# A minibinder against the methyltransferase TrmO

The surface this binder covers on TrmO, a tRNA (N6-threonylcarbamoyladenosine(37)-N6)-methyltransferase from a Deltaproteobacteria bacterium, is a patch of strands and loops. Aromatic and small nonpolar side chains lie among exposed backbone groups, with both acidic and basic residues nearby. Nothing here is measured: the structures and all changes in binding are a model's predictions.

Target sequence: MKFWAKAIGVIHSPFKVPEEAPQQGAWSEAISEIEVFEQFAAGLEGLQGASHILVLYWCHRSSREMLHAKPPHEERPKGVFATRSPHRPNPIALCVAKVLEMKGRTLKVKGLDALDGSPLIDLKPYYRELDALPDDPEST

Starting binder, 83 residues: GPYDDLVDVFDALLEAGKENTKEAFEATAEMLKEVKAGLDPEDAEVAQEVIDLILEIADNGLETKTYDKALQLAANLIMQVPN

Predicted complex (target, then binder):
Amino acid sequence: MKFWAKAIGVIHSPFKVPEEAPQQGAWSEAISEIEVFEQFAAGLEGLQGASHILVLYWCHRSSREMLHAKPPHEERPKGVFATRSPHRPNPIALCVAKVLEMKGRTLKVKGLDALDGSPLIDLKPYYRELDALPDDPEST
Amino acid sequence: GPYDDLVDVFDALLEAGKENTKEAFEATAEMLKEVKAGLDPEDAEVAQEVIDLILEIADNGLETKTYDKALQLAANLIMQVPN
Repeated sequence: MKFWAKAIGVIHSPFKVPEEAPQQGAWSEAISEIEVFEQFAAGLEGLQGASHILVLYWCHRSSREMLHAKPPHEERPKGVFATRSPHRPNPIALCVAKVLEMKGRTLKVKGLDALDGSPLIDLKPYYRELDALPDDPEST
Repeated sequence: GPYDDLVDVFDALLEAGKENTKEAFEATAEMLKEVKAGLDPEDAEVAQEVIDLILEIADNGLETKTYDKALQLAANLIMQVPN
């Protein structure tokens, strides 16, 4: 049975191959552009003024065959859902990106770790009360 | 396999939009015709729709609606085919 999702756009970034992409997008100085296809552009209404967004995108250069991954600083493989590996049955990545500018169908963002040409799956506004855990010991 | 081949077609389609030449779009359509031959019938129908849109661009010039539709359908194929 085939699962059907609609790509709603494409990501333009300076990262052409996996080795060029940052390990953690939040630390990247690079600017990416999120382009939403014209047929979905009405879905951007009301997103003006958002400082941060959640970006869901397809890691199109990743393998879809892996159910396990070995995180870089761990000795044993784990089930892929216990990792952030892009090599997974549905290589969907989630990234929080800072919105620098929004014009028409295009958002310029910082902190996005996607390869150039990554299909866009979805955008959501970042809400601290939903997306940040209140008891996170790393919050200060 | 057909997944990796479709990813290459999608990248070629993005590059053809940047170059914006008849030849770049025609070359991309030829790539997809070769990949289509290995797809199951339902995916091959979508691939043919993308081919037709690319050739429309090559013949009539780049239009945003046509190009966006071609990109969307090509990305959907990537998400649908087995790896």

Binder helix 1 lies against the target's Val10, Trp58, His60 and Arg61. Helix 4 runs from the target's Phe37 and Glu38, past Pro119, to Ala5 and Ala7, while the binder's Asp40 and Asp43 pair with target Lys2. Each variant is made from the incumbent, the best design so far, and compared with it. Substitutions always refer to the binder.

## The polar contacts of helices 1 and 4

Asp11Asn + Asp40Ser + Ala75Pro is predicted to bind worse. Binder position 11 trades a salt bridge with target Arg61 for a hydrogen bond to His60, and the salt bridges to target Lys2 disappear. The new proline reaches target Ala7 as well as Pro119, but lacks the amide hydrogen a helix needs. Lost charge pairing or a strained helix 4 could be responsible.

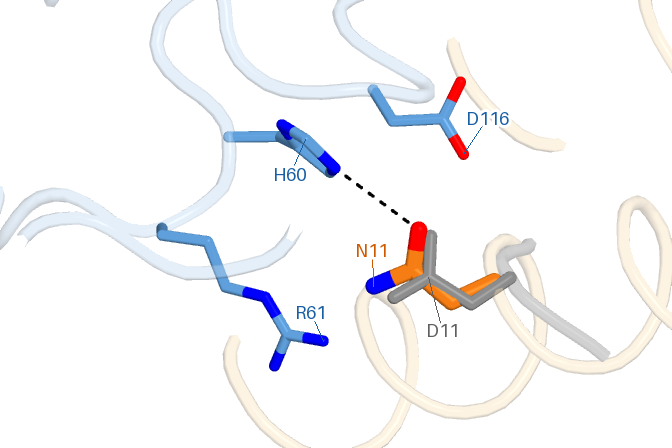
Asp11Asn, with the old side chain in gray, the new one in orange, and target His60, Arg61 and Asp116 in blue. These views use one predicted model apiece and draw its polar contacts as dashes; the description keeps to bonds found in a majority of the models.

With Tyr3His + Thr64Ala + Asp68Val, predicted binding is far worse. The model cannot place this binder reliably, so we know only what is removed. Binder Tyr3 hydrogen-bonds to target Trp58, and binder Thr64 rests on target Glu38. The aspartate at 68 lies against target Phe37, bonds to the Glu38 backbone and pairs with Arg105. Valine cannot make those polar interactions, which makes it a suspect.

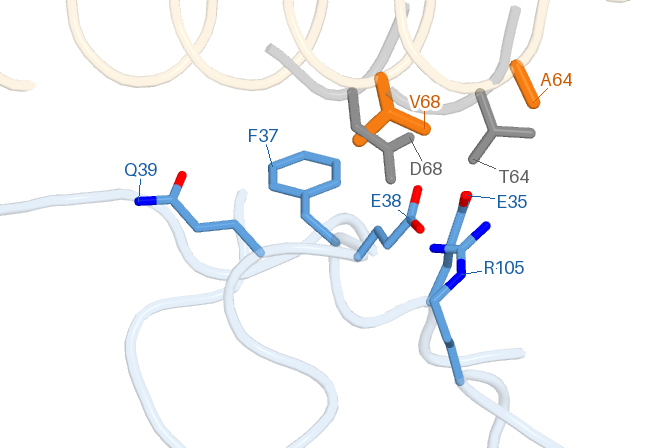
Asp68Val and Thr64Ala beside target Glu35, Phe37, Glu38 and Arg105.

Tyr3Asn + Asp8Leu + Asp68Glu + Asn83Thr is predicted to bind about as well as the incumbent. Glutamate keeps the aspartate's interactions, and threonine still meets target Arg64. Binder positions 3 and 8 let go of target Trp58 and Arg61 respectively, suggesting that neither link is essential.

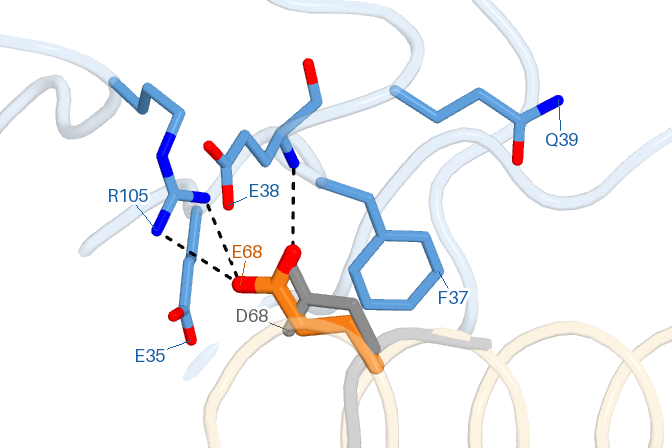
Asp68Glu among target Glu35, Phe37, Glu38 and Arg105.

The variant Val7Phe + Asp43Gln + Gln80Asp is predicted to bind worse, and yields no trustworthy arrangement of the complex. Phenylalanine may be too large for the valine's place against target His60 and Arg61, and glutamine cannot keep the salt bridge to target Lys2. The glutamine replaced at 80 only grazes the target. These effects cannot be separated.

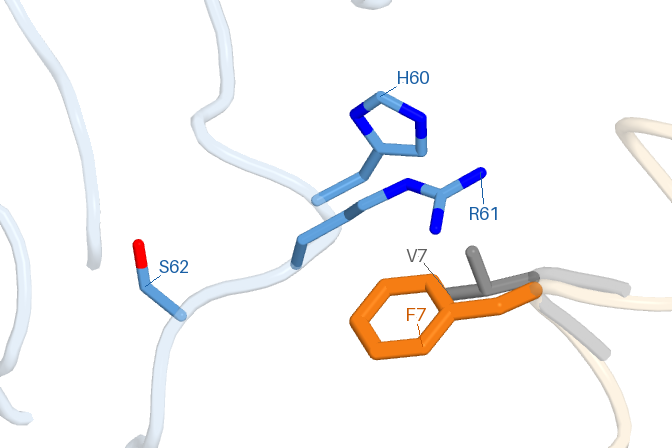
Val7Phe next to target His60, Arg61 and Ser62.

Leu71Ile + Asn76Tyr + Met79Arg also binds worse in the prediction. Isoleucine stays on target Phe37, but tyrosine gives up a hydrogen bond to the target's Ala7 backbone to lean on Trp4. Arginine keeps contact with target Trp58 and finds new hydrogen bonds, yet brings a charge where methionine fits against target Ala5 and Ala7. Helix 1 contacts shift too, so the cost may be shared.

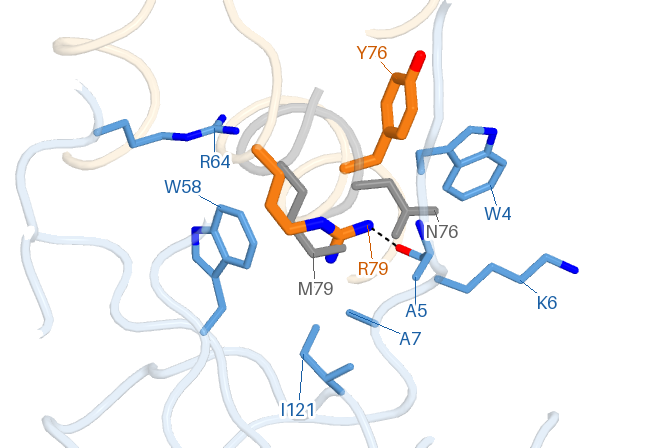
Met79Arg and Asn76Tyr with target Trp4, Ala5, Ala7, Trp58 and Arg64.

Lys18Ser alone leaves predicted binding about the same. The lysine pairs with target Asp116 but also sits near the like charge of target Lys16. Serine engages neither, so the lost attraction and the relieved repulsion may cancel.

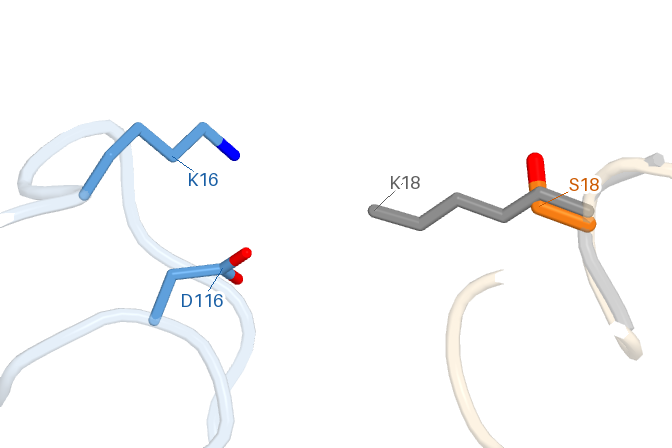
Lys18Ser opposite target Lys16 and Asp116.

Asp40Ser + Asp68Glu + Asn83His makes no real difference to predicted binding. Glutamate again stands in for aspartate, and histidine stays against target Arg64. Serine drops a salt bridge to target Lys2, perhaps tolerably because binder Asp43 still holds that lysine.

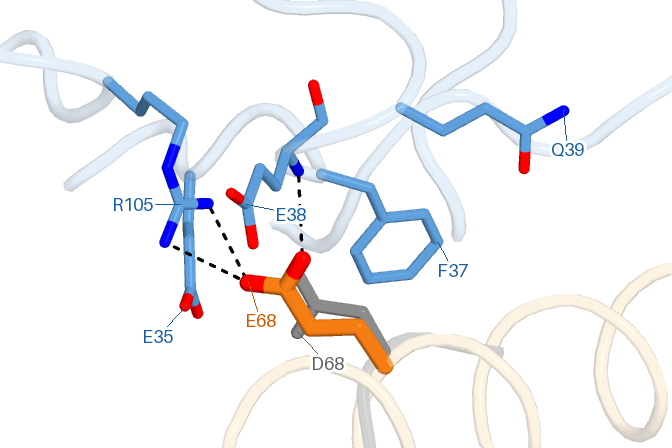
Asp68Glu with target Glu35, Phe37, Glu38, Gln39 and Arg105.

## Around the target's Trp4, Trp58 and Pro119

Gln80Thr is predicted to bind much like the incumbent. The glutamine only brushes the target's Lys2, Phe3 and Trp4, whereas threonine settles against Trp4. That added contact apparently counts for little.

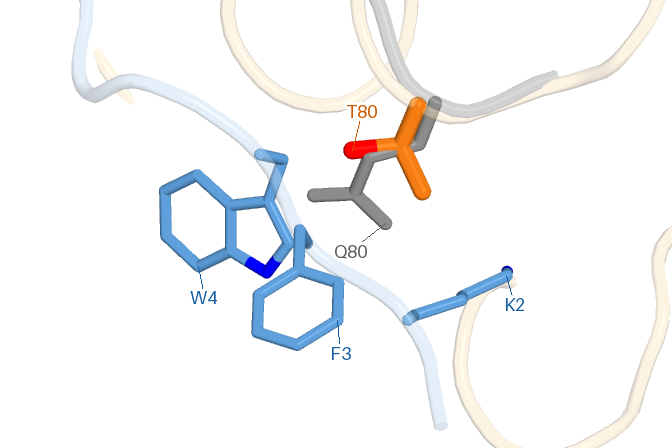
Gln80Thr near target Lys2, Phe3 and Trp4.

For Thr64Trp + Leu71Met + Met79Phe + Asn83Tyr, the prediction is worse binding. Tryptophan adds contact with target Arg105, phenylalanine spreads onto target Lys6 and Pro119, and the other substituted positions keep their partners. Meanwhile binder Ala75 leaves target Pro119, and binder Leu14 leaves target Val10. The extra bulk may prop the helices away from the surface.

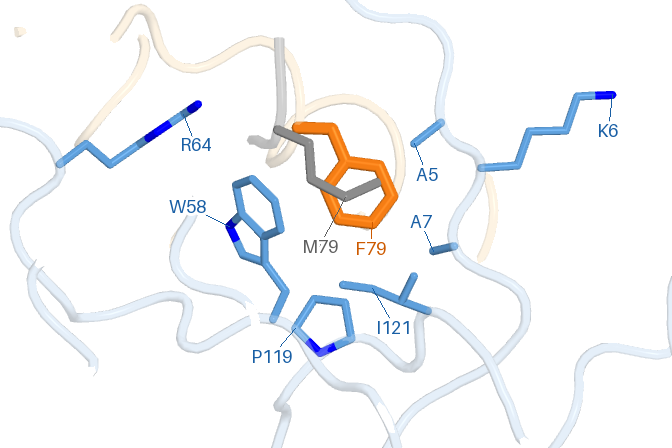
Met79Phe among target Ala5, Lys6, Ala7, Trp58 and Pro119.

Phe10Tyr is predicted to bind better and becomes the incumbent. The phenylalanine rests on target Val10; tyrosine instead lies against target His60 and Pro119 and hydrogen-bonds to the backbone of Gly117. The hydroxyl is the only chemical difference, so that bond probably anchors the ring, outweighing binder Leu14's lost contact with target Val10.

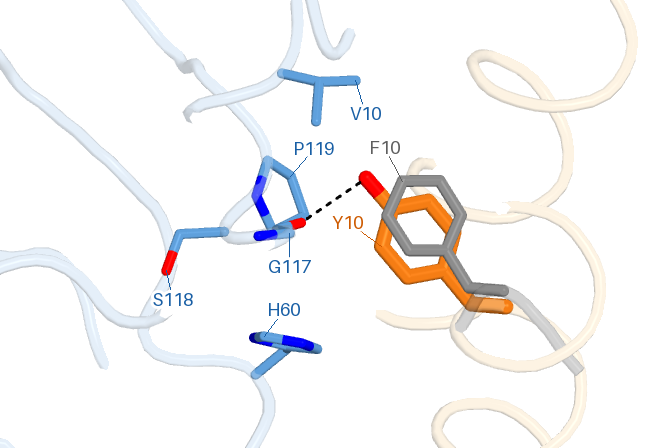
Phe10Tyr with target Val10, His60, Gly117 and Pro119.

On that background, Asn76Glu + Gln80Arg + Asn83Gln is predicted to bind far better, and all three are carried forward. Glutamate keeps the bond to the target's Ala7 backbone while reaching Trp4 and Lys6, whose positive charge should suit it. Arginine lies on target Trp4, as the incumbent's glutamine does, but offers the ring a cation. Binder Gln83 bonds to the target's Arg64 backbone and touches Glu65, both of which asparagine scarcely reaches. Longer side chains seem to fit here, though none can be credited alone.

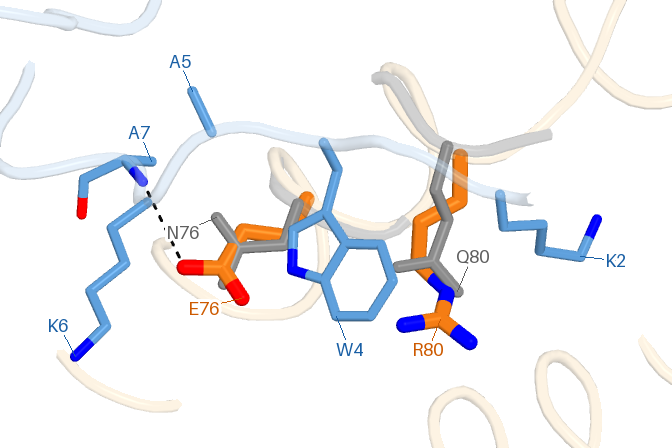
Asn76Glu and Gln80Arg along target Lys2, Trp4, Lys6 and Ala7.

## The target's Phe37 loop and His60 flank

Val7Met + Asp68Val + Gln72Asn + Gln83Tyr is predicted to bind far worse, with no dependable placement on the target. It shortens binder Gln72, which lies across target Ala7, Phe37 and Phe40, and replaces the glutamine that bonds to target Arg64. It also repeats Asp68Val. Both variants with that valine fare badly while both with glutamate hold level, which suggests the acid matters, although no variant isolates it.

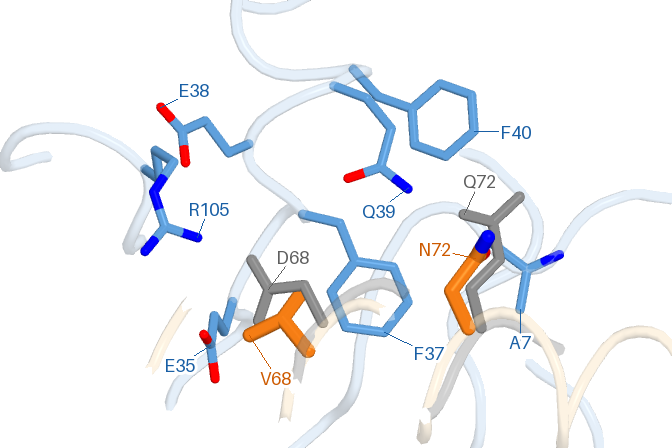
Asp68Val and Gln72Asn facing target Ala7, Phe37, Glu38, Phe40 and Arg105.

Tyr10Met + Lys33Glu + Asp43His + Thr64Ser gives worse predicted binding. Methionine only skims target Gly117, losing the tyrosine's hydrogen bond and ring contacts, and binder Tyr3 and Asp11 lose hydrogen bonds as well. Histidine releases target Lys2, although binder Glu42 picks it up. Positions 33 and 64 have little or no target contact either way, so the lost tyrosine is a plausible main cause.

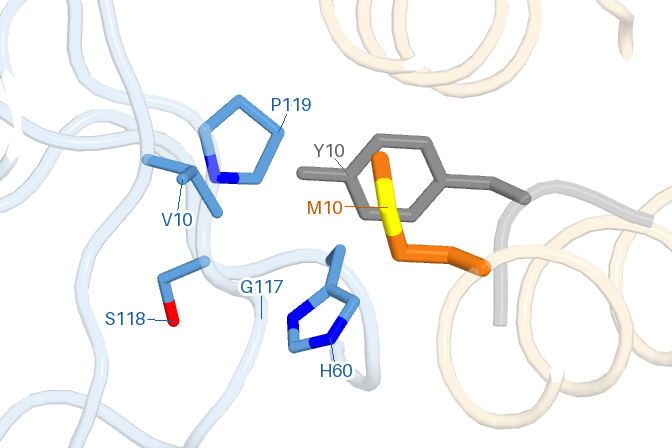
Tyr10Met beside target Val10, His60, Gly117 and Pro119.

The combination Tyr10Phe + Gln72Trp + Met79Ile + Arg80Met is predicted to bind far worse. Phenylalanine returns to target Val10 and cannot bond to the Gly117 backbone, undoing an earlier gain. Tryptophan still covers target Phe37 and Phe40 but leaves Ala7, while isoleucine exchanges target Trp4 and Ala5 for Ala7. Methionine touches target Trp4 without the arginine's charge. Several losses probably add up.

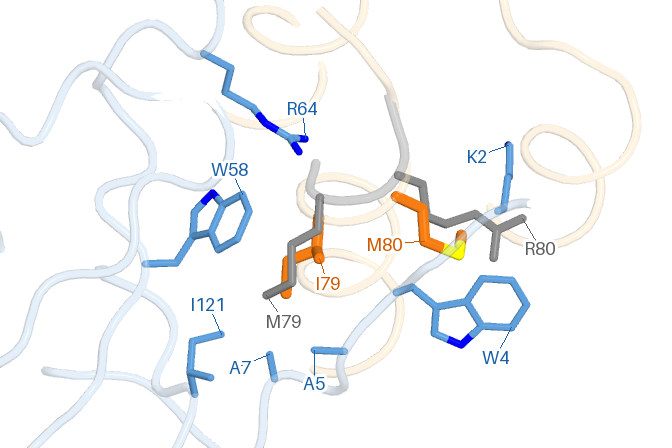
Met79Ile and Arg80Met with target Trp4, Ala5, Ala7 and Trp58.

Val7Ile by itself is predicted to bind worse. Isoleucine meets target His60 and Arg61 just as valine does. Elsewhere binder Tyr3 loses its bond to target Trp58, while binder Met79 and Gln83 gain contacts. These mixed changes do not clearly explain the result.

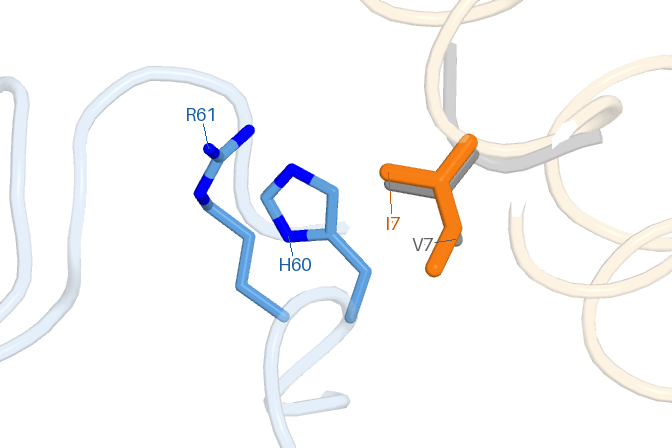
Val7Ile against target His60 and Arg61.

## The charged edges at target Lys2 and Glu35

With Asp40Asn + Glu42Tyr + Arg80Asp, the design is predicted to bind far worse. Binder position 40 loses its salt bridge to target Lys2, but the new aspartate forms one, and both it and the tyrosine touch target Lys2 and Trp4. The contacts alone hardly explain so large a drop. One possibility is that a carboxylate suits the electron-rich tryptophan ring much less than arginine does.

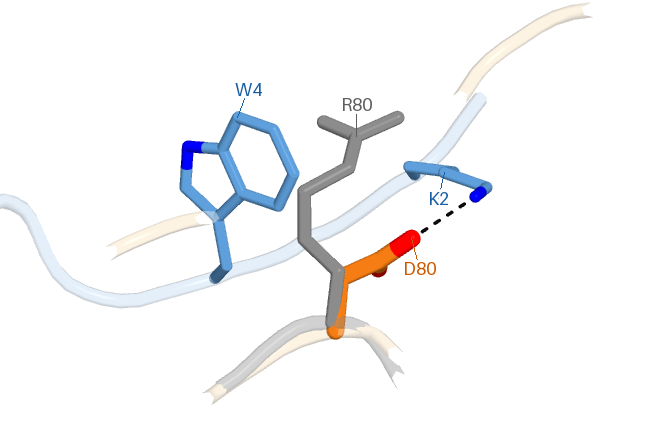
Arg80Asp next to target Lys2 and Trp4.

Asp8Gln + Asp40Leu + Leu71Phe + Arg80Tyr likewise binds far worse in the model. Phenylalanine adds contact with target Val10, and tyrosine stays on target Trp4 while bonding to the Ala5 backbone. However, the salt bridges from binder positions 8 and 40 to target Arg61 and Lys2 vanish, and helix 1 sheds other contacts. Each acid is dispensable in an earlier variant, so the cost may lie in losing both, losing the arginine, or accommodating the rings.

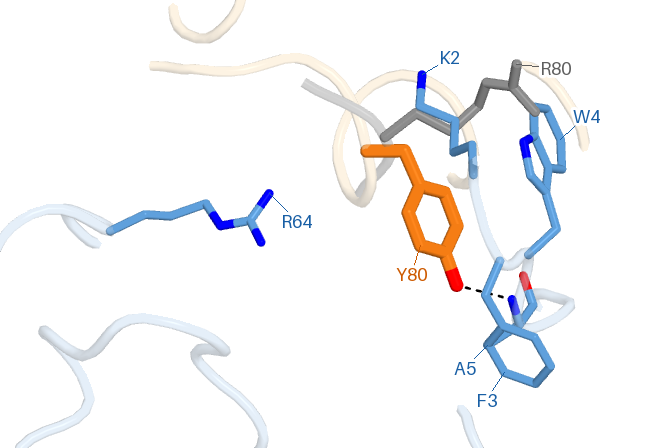
Arg80Tyr among target Lys2, Phe3, Trp4, Ala5 and Arg64.

Val7Ile + Glu56Asp + Glu63Pro + Leu71Lys is predicted to bind better, and all four are kept. Lysine preserves the leucine's contact with target Phe37 and adds a salt bridge to Glu35, placing a positive charge where binder Asp68 sits close to target acids. It is the likeliest contributor, since Val7Ile alone is unfavorable and positions 56 and 63 make no lasting target contact. Still, proline might stiffen the loop before helix 4, and nearby binder Lys65 gains a backbone hydrogen bond to target Glu38.

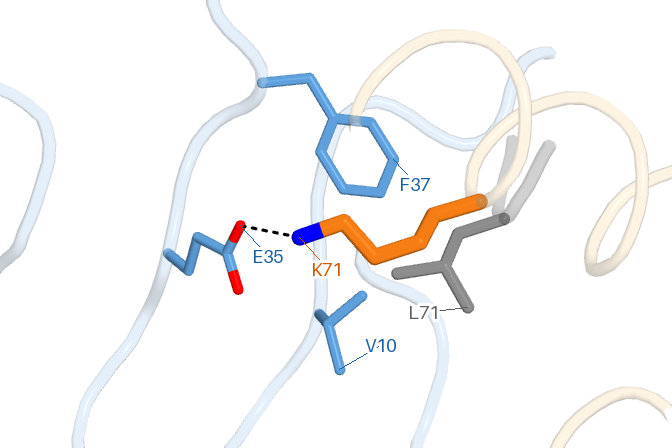
Leu71Lys with target Val10, Glu35 and Phe37.

## The whole interface

This last variant is the best overall and is predicted to bind far better than the start, with a confidently modelled interface. It carries Val7Ile + Phe10Tyr + Glu56Asp + Glu63Pro + Leu71Lys + Asn76Glu + Gln80Arg + Asn83Gln.

Final binder: GPYDDLIDVYDALLEAGKENTKEAFEATAEMLKEVKAGLDPEDAEVAQEVIDLILDIADNGLPTKTYDKAKQLAAELIMRVPQ

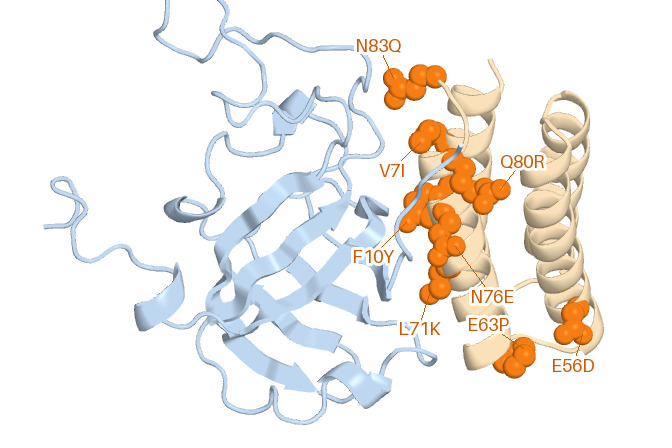
The final complex, with the target in pale blue, the binder in pale orange, and side chains that differ from the start as orange spheres.

The predictions favor side chains that cover this target's nonpolar patches while reaching a backbone group or charge beside them. On binder helix 1, the clearest case is tyrosine at 10, against target His60 and bonded to the Gly117 backbone. On helix 4, they favor aspartate or glutamate at 68 for target Arg105, lysine at 71 for target Phe37 and Glu35, and glutamine at 72 over target Phe37 and Phe40. Further along, they favor alanine at 75 on target Pro119 and a flexible methionine at 79 among target Ala5, Ala7 and Trp58. Binder Glu76, Arg80 and Gln83 are favored as a set, engaging the target from Trp4 to Ala7 and at the Arg64 backbone. Acids at binder positions 11, 40 and 43 remain paired with target Arg61 and Lys2.

The changes to avoid, mostly inferred from combined substitutions, are valine at 68, proline within helix 4, an acid at 80, replacing the binder's Tyr10 or Met79, removing several salt bridges at once, and crowding the interface with large aromatic rings. Extra contact on this surface does not by itself improve predicted binding.